A nanobody against the ribonuclease VapC

Target, ribonuclease VapC from Verrucomicrobiota: MSKDLLLDTSVVIGHLRGSIDVLALANHQEELFLPLVALGELYKGALASNRPEHNRREIDDFLLIAGLLHPDSATADAYAYISVQLKCKGVPIPENDIWIAAVALECNMPLATRDAHFRKVDGLELIFW

Starting nanobody: QVQLQESGGGLVQPGGSLRLSCAASGSVKTIDVMGWYRQVPGKERELVATINNDGITDFADSARGRFTISRGNAKNTVYLQMNNLKPEDTAVYYCWSKRLGARGKETWGQGTQVTVSS

The predicted pose of the binder on its target:
Amino acid sequence: MSKDLLLDTSVVIGHLRGSIDVLALANHQEELFLPLVALGELYKGALASNRPEHNRREIDDFLLIAGLLHPDSATADAYAYISVQLKCKGVPIPENDIWIAAVALECNMPLATRDAHFRKVDGLELIFW
Amino acid sequence: QVQLQESGGGLVQPGGSLRLSCAASGSVKTIDVMGWYRQVPGKERELVATINNDGITDFADSARGRFTISRGNAKNTVYLQMNNLKPEDTAVYYCWSKRLGARGKETWGQGTQVTVSS
């Protein structure tokens, strides 16, 4: 049974640096998606790097194999739900991770990540690479 | 997981009009393009019209000028307005979508019958 797969920033960084092979690991997935917040983190990393234009080009090439998902009001509803849940549990995670998790929950899509923070979000299907 | 549900088909006289609707549900944020195909028994499905997220439309030659495609205010619903219908427009009409991403996977509705006869 194949499912769509949402990728976070850490997985894409691992792919671009060669420590993981997203295409090999995701060969059973229907489609790969990247949330806009994760793209922002990738672009920020490229601007701060010693090879900003090269790294930007690699990120843009990655968008040829992953669809880019934009937040909207349904994403904001999921964000609010997750934020309150985490506050009630006393286990905060970085704000950008909440937005990434919100897209995954909104779309009922497993999230591929290297970041254990996401375990704190109830209802999120995680795949660790 | 996108699901598509068509409605609006039926029987109409030549020269008449019908409006087809398609409602998308599920992970609708992933949709790139929606549209309509049709199939006459014994033939392959053929494109009728598409509309993308920017509202850019495309039409098969047989539909151009007679059909229009639009999105509803809900954004996950697409309409096909079919005017000046002819017997050769008789077919099963399928809502169709293509998703974002490299594979561009397609999703099809169950189809709605349009019959144009005197």

The site comprised the target's acidic Asp4, Glu30 and Glu31, strand residues Phe33, Leu68 and Leu69, and neighbours including Ile65, Asp72, Glu106 and Cys107. The binder's CDR1 lay by Leu69 and Cys107, and its CDR3 ran along Glu31. Numbering is sequential along each chain, not by an antibody scheme. All structures, and every gain or loss of binding, were computed rather than measured. Each variant was compared with its parent, the best design up to then, and edited residues always belong to the binder.

The first variant was Ser27Arg + Lys29Leu in CDR1. Ser27 had rested on target Cys107, while Lys29 lay against target Leu69 and formed salt bridges with Asp72 and Glu106. Computed binding went down sharply. The model could not place the variant reliably, so its contacts were unknown, though leucine could not have kept either salt bridge.

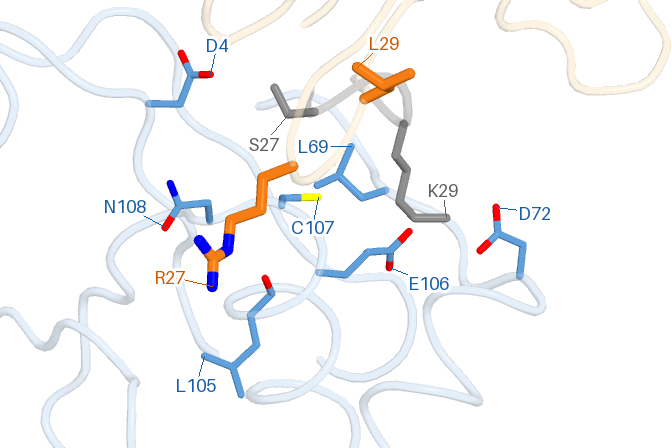
Ser27Arg + Lys29Leu, laid onto the parent's pose near target Asp72, Glu106 and Cys107, with old side chains gray, new ones orange and target residues blue. The close-ups each come from a single predicted structure, whose polar contacts are dashed; only those that persist from model to model count as bonds in the text.

Ala102Val + Arg103Glu changed two CDR3 residues whose backbones hydrogen-bonded to target Glu31. Ala102 also touched target Ile65, and Arg103 bonded to the backbone of target Gln29 and Glu30. The variant was far less likely to bind, by the model, and had no dependable pose. A new carboxylate beside two target glutamates would plausibly be repelled.

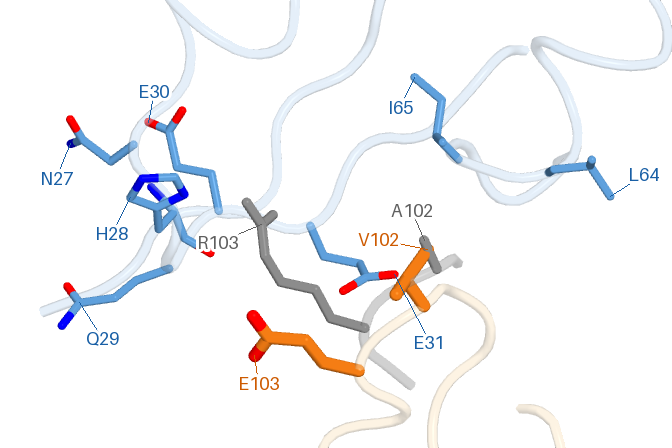
Ala102Val + Arg103Glu with target Glu30, Glu31 and Ile65.

Lys29Met + Leu100Lys replaced the salt-bridging lysine of CDR1 and a CDR3 leucine that only grazed the target around Phe33 and Leu68. Predicted binding was stronger, and this variant became the parent. Met29 lay against target Leu69, His70, Val103, Glu106 and Cys107, and Lys100 hydrogen-bonded to the backbone of target Leu68. Wider packing and the new bond may together have outweighed the lost salt bridges.

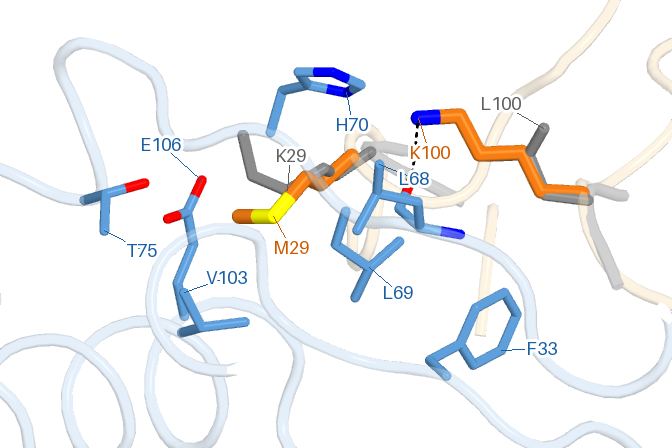
Lys29Met + Leu100Lys with target Leu68, Leu69 and Val103.

In Gly101Asn + Arg103Gln, the glycine had lightly brushed target Glu31 and Gly67, and the arginine had lain along target Glu30 and Glu31. Computed binding went down. Asn101 bonded to target Glu31 and touched Phe33, but Gln103 held no lasting contact, and binder Ala102 lost its backbone bond to Glu31. New contacts, including some from binder Arg99, apparently did not make up for the loosened loop.

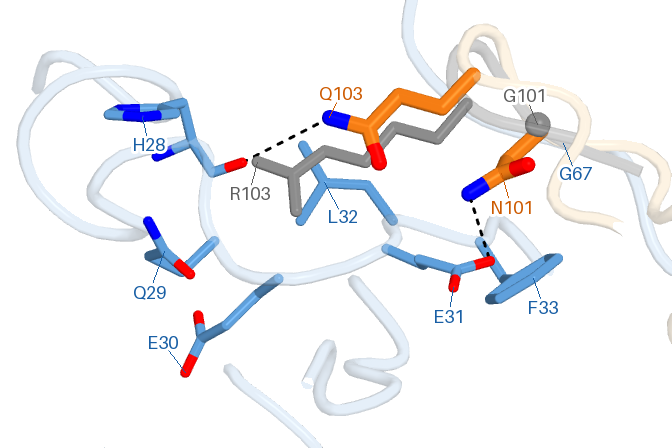
Gly101Asn + Arg103Gln with target Glu30, Glu31 and Phe33.

Arg99Tyr + Gly101Asp altered the same glycine and an arginine salt-bridged to target Asp4 and Glu30. Predicted binding was much weaker, with no reliable placement on the target. Removing a positive charge and adding a negative one probably suited this acidic patch poorly, although bulk could also have mattered.

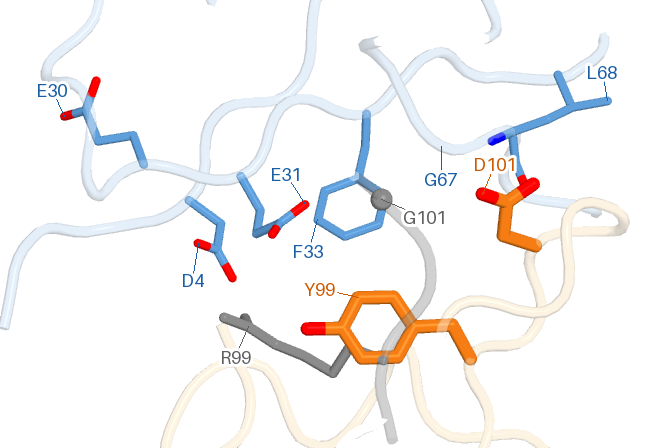
Arg99Tyr + Gly101Asp with target Asp4, Glu30 and Glu31.

Arg99Thr + Lys105Leu exchanged two residues that each formed a salt bridge with target Glu30. By the model, the variant was less likely to bind. Thr99 merely skimmed target Glu31 and Phe33, and Leu105 rested on Glu31. The likely cost was giving up both positive charges at once.

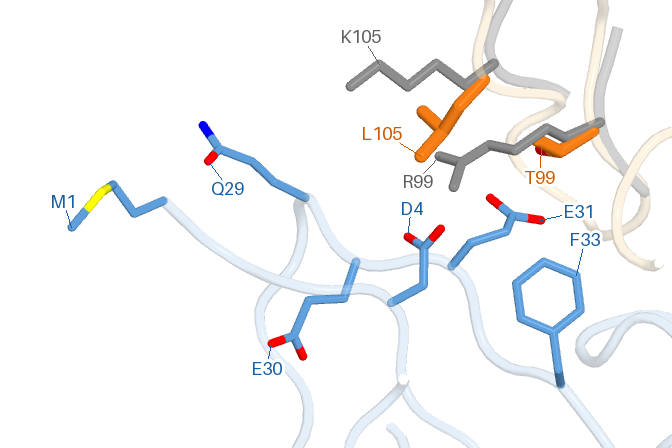
Arg99Thr + Lys105Leu with target Asp4, Glu30 and Glu31.

Arg99Tyr + Gly101Gln again replaced the arginine paired with target Asp4 and Glu30, and the glycine near target Gly67. Computed binding fell steeply, and no convincing complex emerged. Since glutamine is neutral, an added negative charge was not needed for such a loss. The tyrosine, a side chain at 101, or both may have crowded the loop.

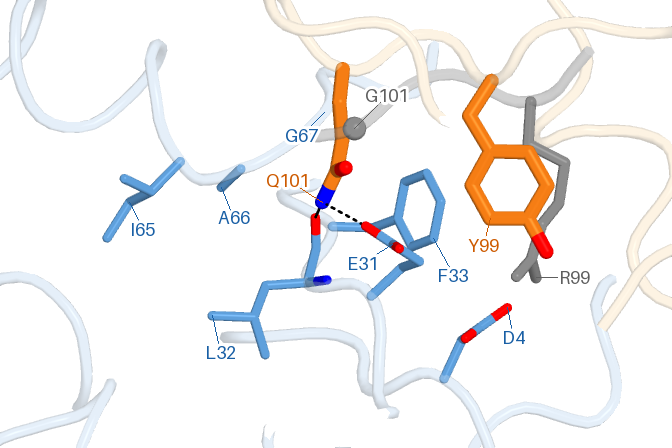
Arg99Tyr + Gly101Gln with target Asp4, Glu31 and Gly67.

Gly26Phe + Ser27Asn changed a glycine with no lasting target contact and the serine on target Cys107. The model made this variant far less likely to bind. Phe26 found no partner, Asn27 touched Cys107 and bonded to the backbone of target Glu106, and binder Lys100 lost its bond to target Leu68. These small shifts hardly explained the drop, but CDR1 may have needed the glycine's flexibility.

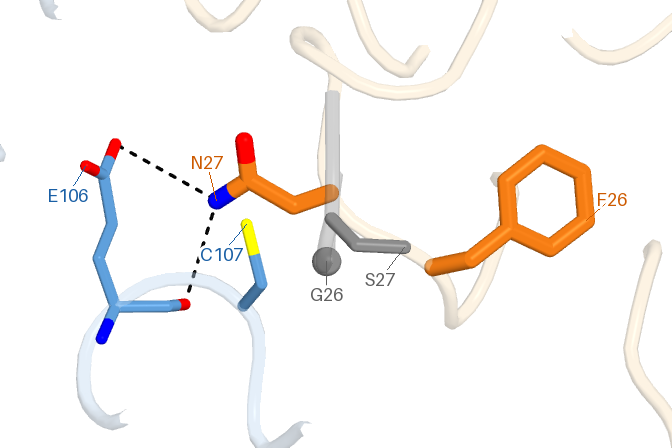
Gly26Phe + Ser27Asn with target Glu106 and Cys107.

Arg99Ser + Arg103Ile removed both CDR3 arginines, one paired with target Asp4 and Glu30, the other lying along Glu30 and Glu31. Computed binding went up, and both edits were carried forward. Ser99 hydrogen-bonded to target Glu31, while Ile103 packed against target Gln29 and Glu31 and kept the backbone bond. Binder Lys105 took over the salt bridge to Asp4, which suggested that the patch could do without either arginine while that lysine remained.

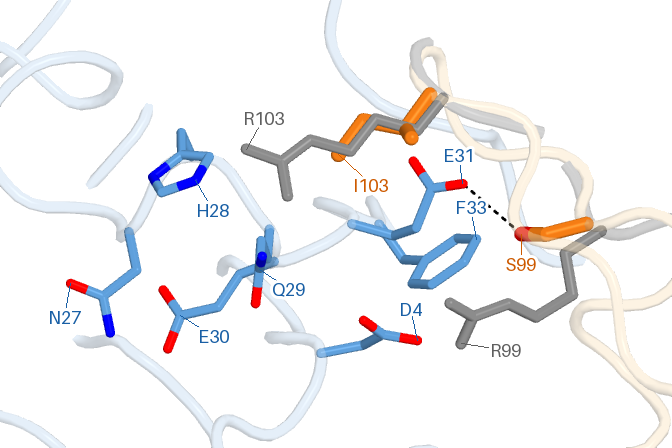
Arg99Ser + Arg103Ile with target Asp4, Gln29 and Glu31.

Lys100Gln + Ile103Ser replaced that isoleucine on target Gln29 and Glu31, and a lysine that in this parent only brushed the target strand around Leu68. Predicted binding was far weaker. Gln100 made glancing contacts and Ser103 bonded to target Glu31, but binder Ala102 lost its bond to Glu31 and Lys105 its bond to target Gln29. The isoleucine's packing may have been steadying its neighbours.

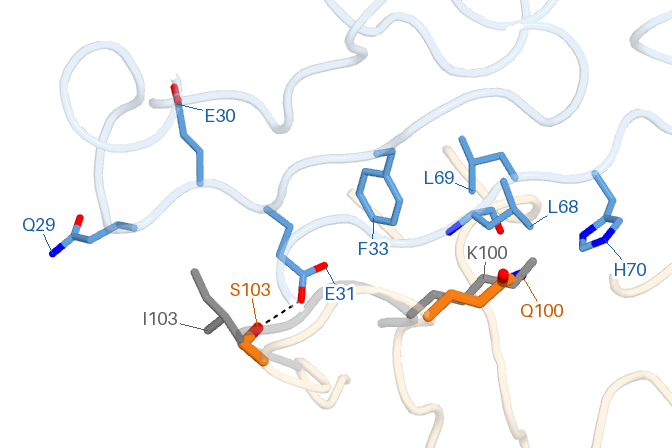
Lys100Gln + Ile103Ser with target Gln29, Glu31 and Leu68.

Ser27Leu + Met29Asn changed the serine on target Cys107 and the methionine spanning target Leu69, Val103 and Cys107. The outcome was weaker predicted binding. Leu27 still touched Cys107, but Asn29 scarcely reached the target, and binder Ser99 lost its bond to target Glu31. Asparagine was probably too short and polar to fill the methionine's place.

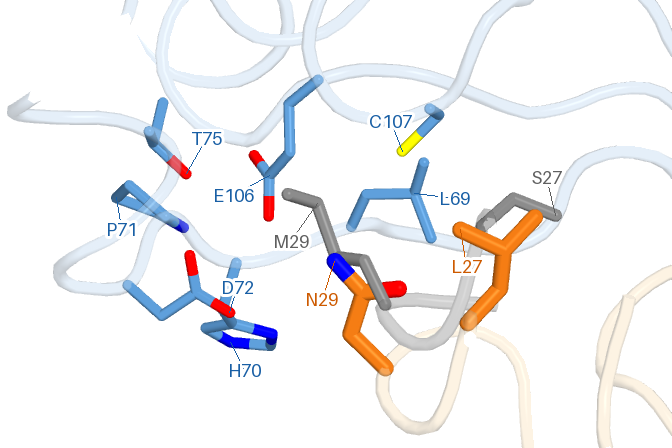
Ser27Leu + Met29Asn with target Leu69, Glu106 and Cys107.

Met29Ala + Lys100Phe altered the same well-packed methionine and the lysine lying loosely by target Leu68. Computed binding dropped a long way, and the pose was uncertain. Alanine would have left the space beside target Leu69 largely empty, though the phenylalanine's share in the loss could not be separated.

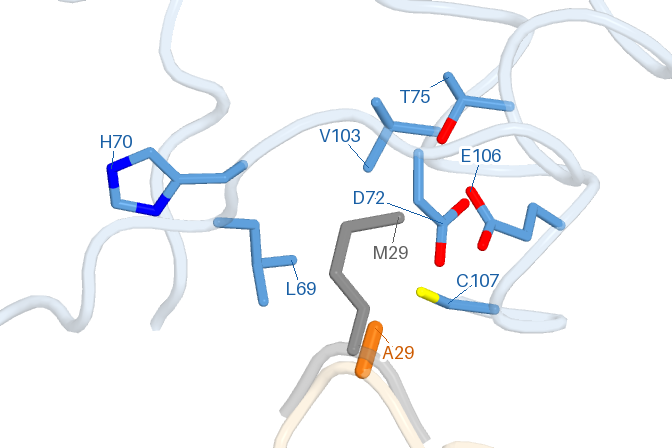
Met29Ala with target Leu69, Val103 and Cys107.

In Thr30Glu + Ile103Thr, the threonine had sat on target Phe33 and Leu69, and the isoleucine on target Gln29 and Glu31. This variant was much less likely to bind, by the model, which found no settled pose. Plausibly, a charge was unwelcome on the hydrophobic pair, and threonine offered less packing surface than isoleucine.

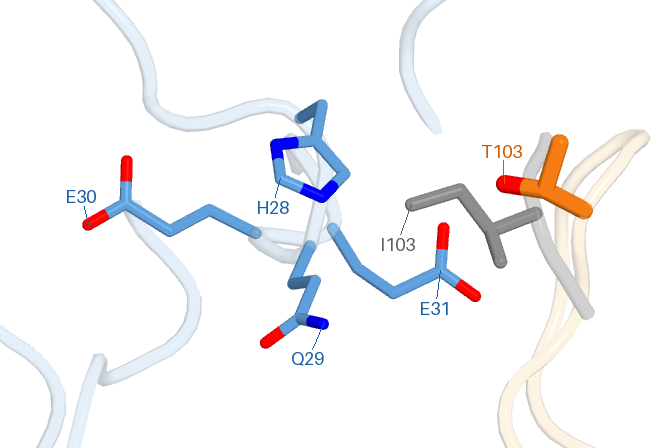
Ile103Thr, laid onto the parent's pose beside target Gln29, Glu30 and Glu31.

Thr30Ile + Gly104Leu changed that threonine on target Phe33 and Leu69, and a glycine whose backbone bonded to target Glu31. Predicted binding weakened greatly. Ile30 kept the threonine's contacts, but Leu104 held none. Binder Ser99 and Lys105 lost bonds to Glu31, and Ala102 left target Ile65. Despite a new bond from binder Ser27 to target Cys107, the pattern suggested that CDR3 needed glycine at 104 to hold its shape.

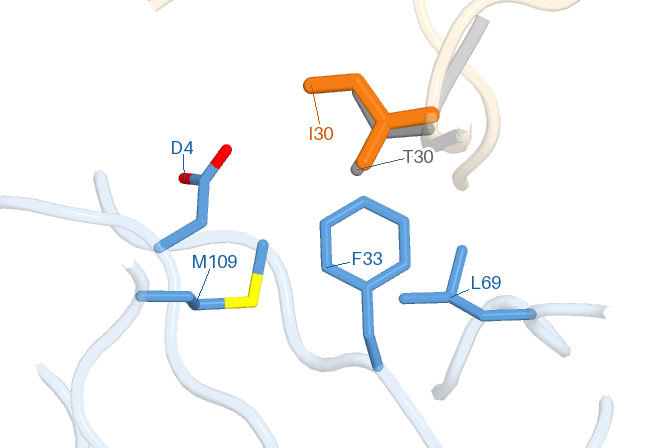
Thr30Ile with target Phe33, Leu69 and Met109.

Gly101Lys + Lys105Gly in effect moved a lysine along CDR3. Gly101 had skimmed target Glu31, Phe33 and Gly67, whereas Lys105 engaged target Asp4, Gln29 and Glu31. Computed binding went far down, leaving no trustworthy pose. Net charge was unchanged, so the placement of the lysine, the glycine or both seemed to matter.

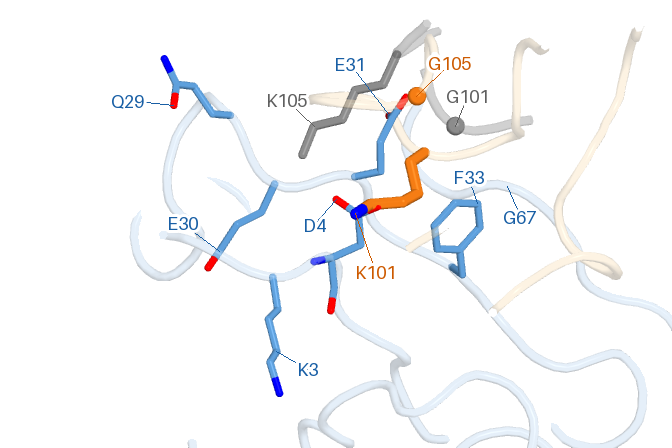
Gly101Lys + Lys105Gly, laid onto the parent's pose by target Asp4, Glu31 and Gly67.

Ser27Asn + Met29Lys replaced the serine on target Cys107 and exchanged the methionine on target Leu69 and Val103 for the original lysine. The model found it more likely to bind, making it the new parent. Asn27 bonded to the backbone of Cys107, and Lys29 regained salt bridges to target Asp72 and Glu106 while touching Leu69 and Cys107. These gains apparently outweighed losing the bond from binder Ser99 to target Glu31. In hindsight, the earlier losses with Gly26Phe + Ser27Asn and gains with Lys29Met + Leu100Lys may have owed more to positions 26 and 100, respectively.

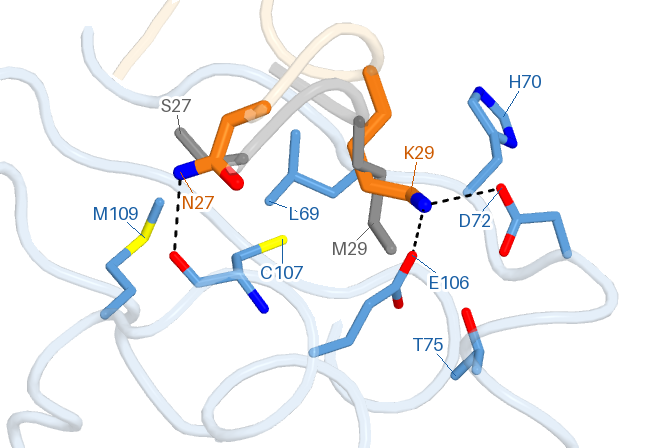
Ser27Asn + Met29Lys with target Asp72, Glu106 and Cys107.

Ser99Thr + Gly101Leu enlarged two residues that both lightly touched target Glu31. Predicted binding was much weaker, and the model could not dock the variant with confidence. Every variant with a side chain at 101 had fared worse, hinting at a tight fit or a backbone shape needing glycine, but that position was never edited alone.

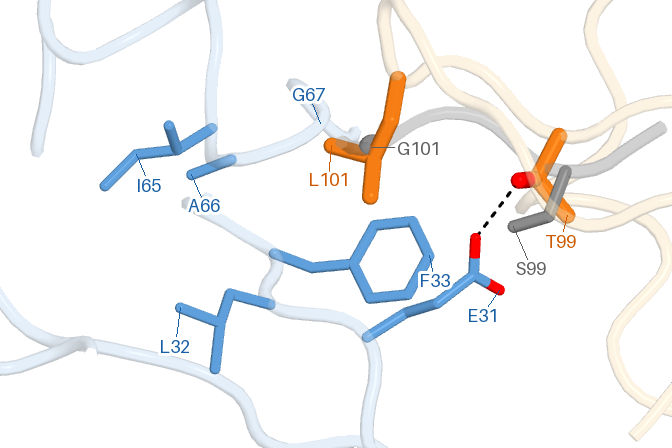
Ser99Thr + Gly101Leu with target Glu31, Phe33 and Gly67.

Asn52Ser + Ala102Leu changed a CDR2 residue with no lasting target contact and the alanine touching target Ile65 and Glu31. Computed binding was essentially unchanged, and the parent was kept. Ser52 also made no steady contact, while Leu102 preserved the backbone bond to Glu31 and the packing on Ile65. Position 102 evidently had room for more bulk but gained little from it.

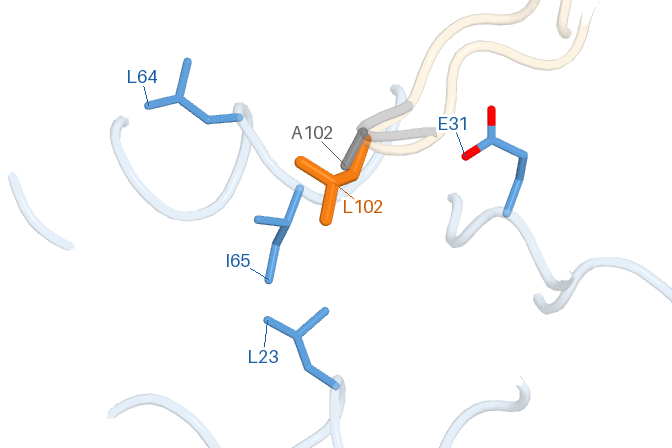
Ala102Leu with target Glu31, Leu64 and Ile65.

The best design overall differed from the start by Ser27Asn + Arg99Ser + Leu100Lys + Arg103Ile. Its predicted binding was far stronger, and its interface was modelled with confidence, with Lys100 again bonded to the backbone of target Leu68.

Final nanobody: QVQLQESGGGLVQPGGSLRLSCAASGNVKTIDVMGWYRQVPGKERELVATINNDGITDFADSARGRFTISRGNAKNTVYLQMNNLKPEDTAVYYCWSKSKGAIGKETWGQGTQVTVSS

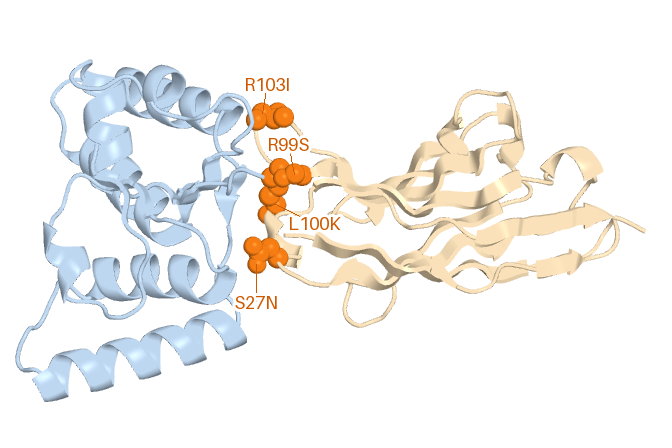
The final complex, target pale blue and binder pale orange, with side chains that differ from the start as orange spheres.

Because edits always came in pairs, the preferences of single positions remained inferences. In CDR1, the predictions favored a long, unbranched side chain at 29, best of all a lysine that could lie on target Leu69 and reach Asp72 and Glu106. They also favored asparagine at 27, bonding to the backbone of target Cys107, and threonine at 30 on target Phe33.

In CDR3, they favored backbone hydrogen bonds from residues 102 to 105 to target Glu31. These went with alanine or leucine at 102 against target Ile65, isoleucine at 103 against target Gln29 and Glu31, and lysine at 105 paired with target Asp4, supported by serine at 99 and lysine at 100. The predictions went against replacing the glycines at 26, 101 and 104, shortening residue 29, putting tyrosine at 99 or a small polar residue at 103, giving up Lys105, and bringing new carboxylates to this already acidic site.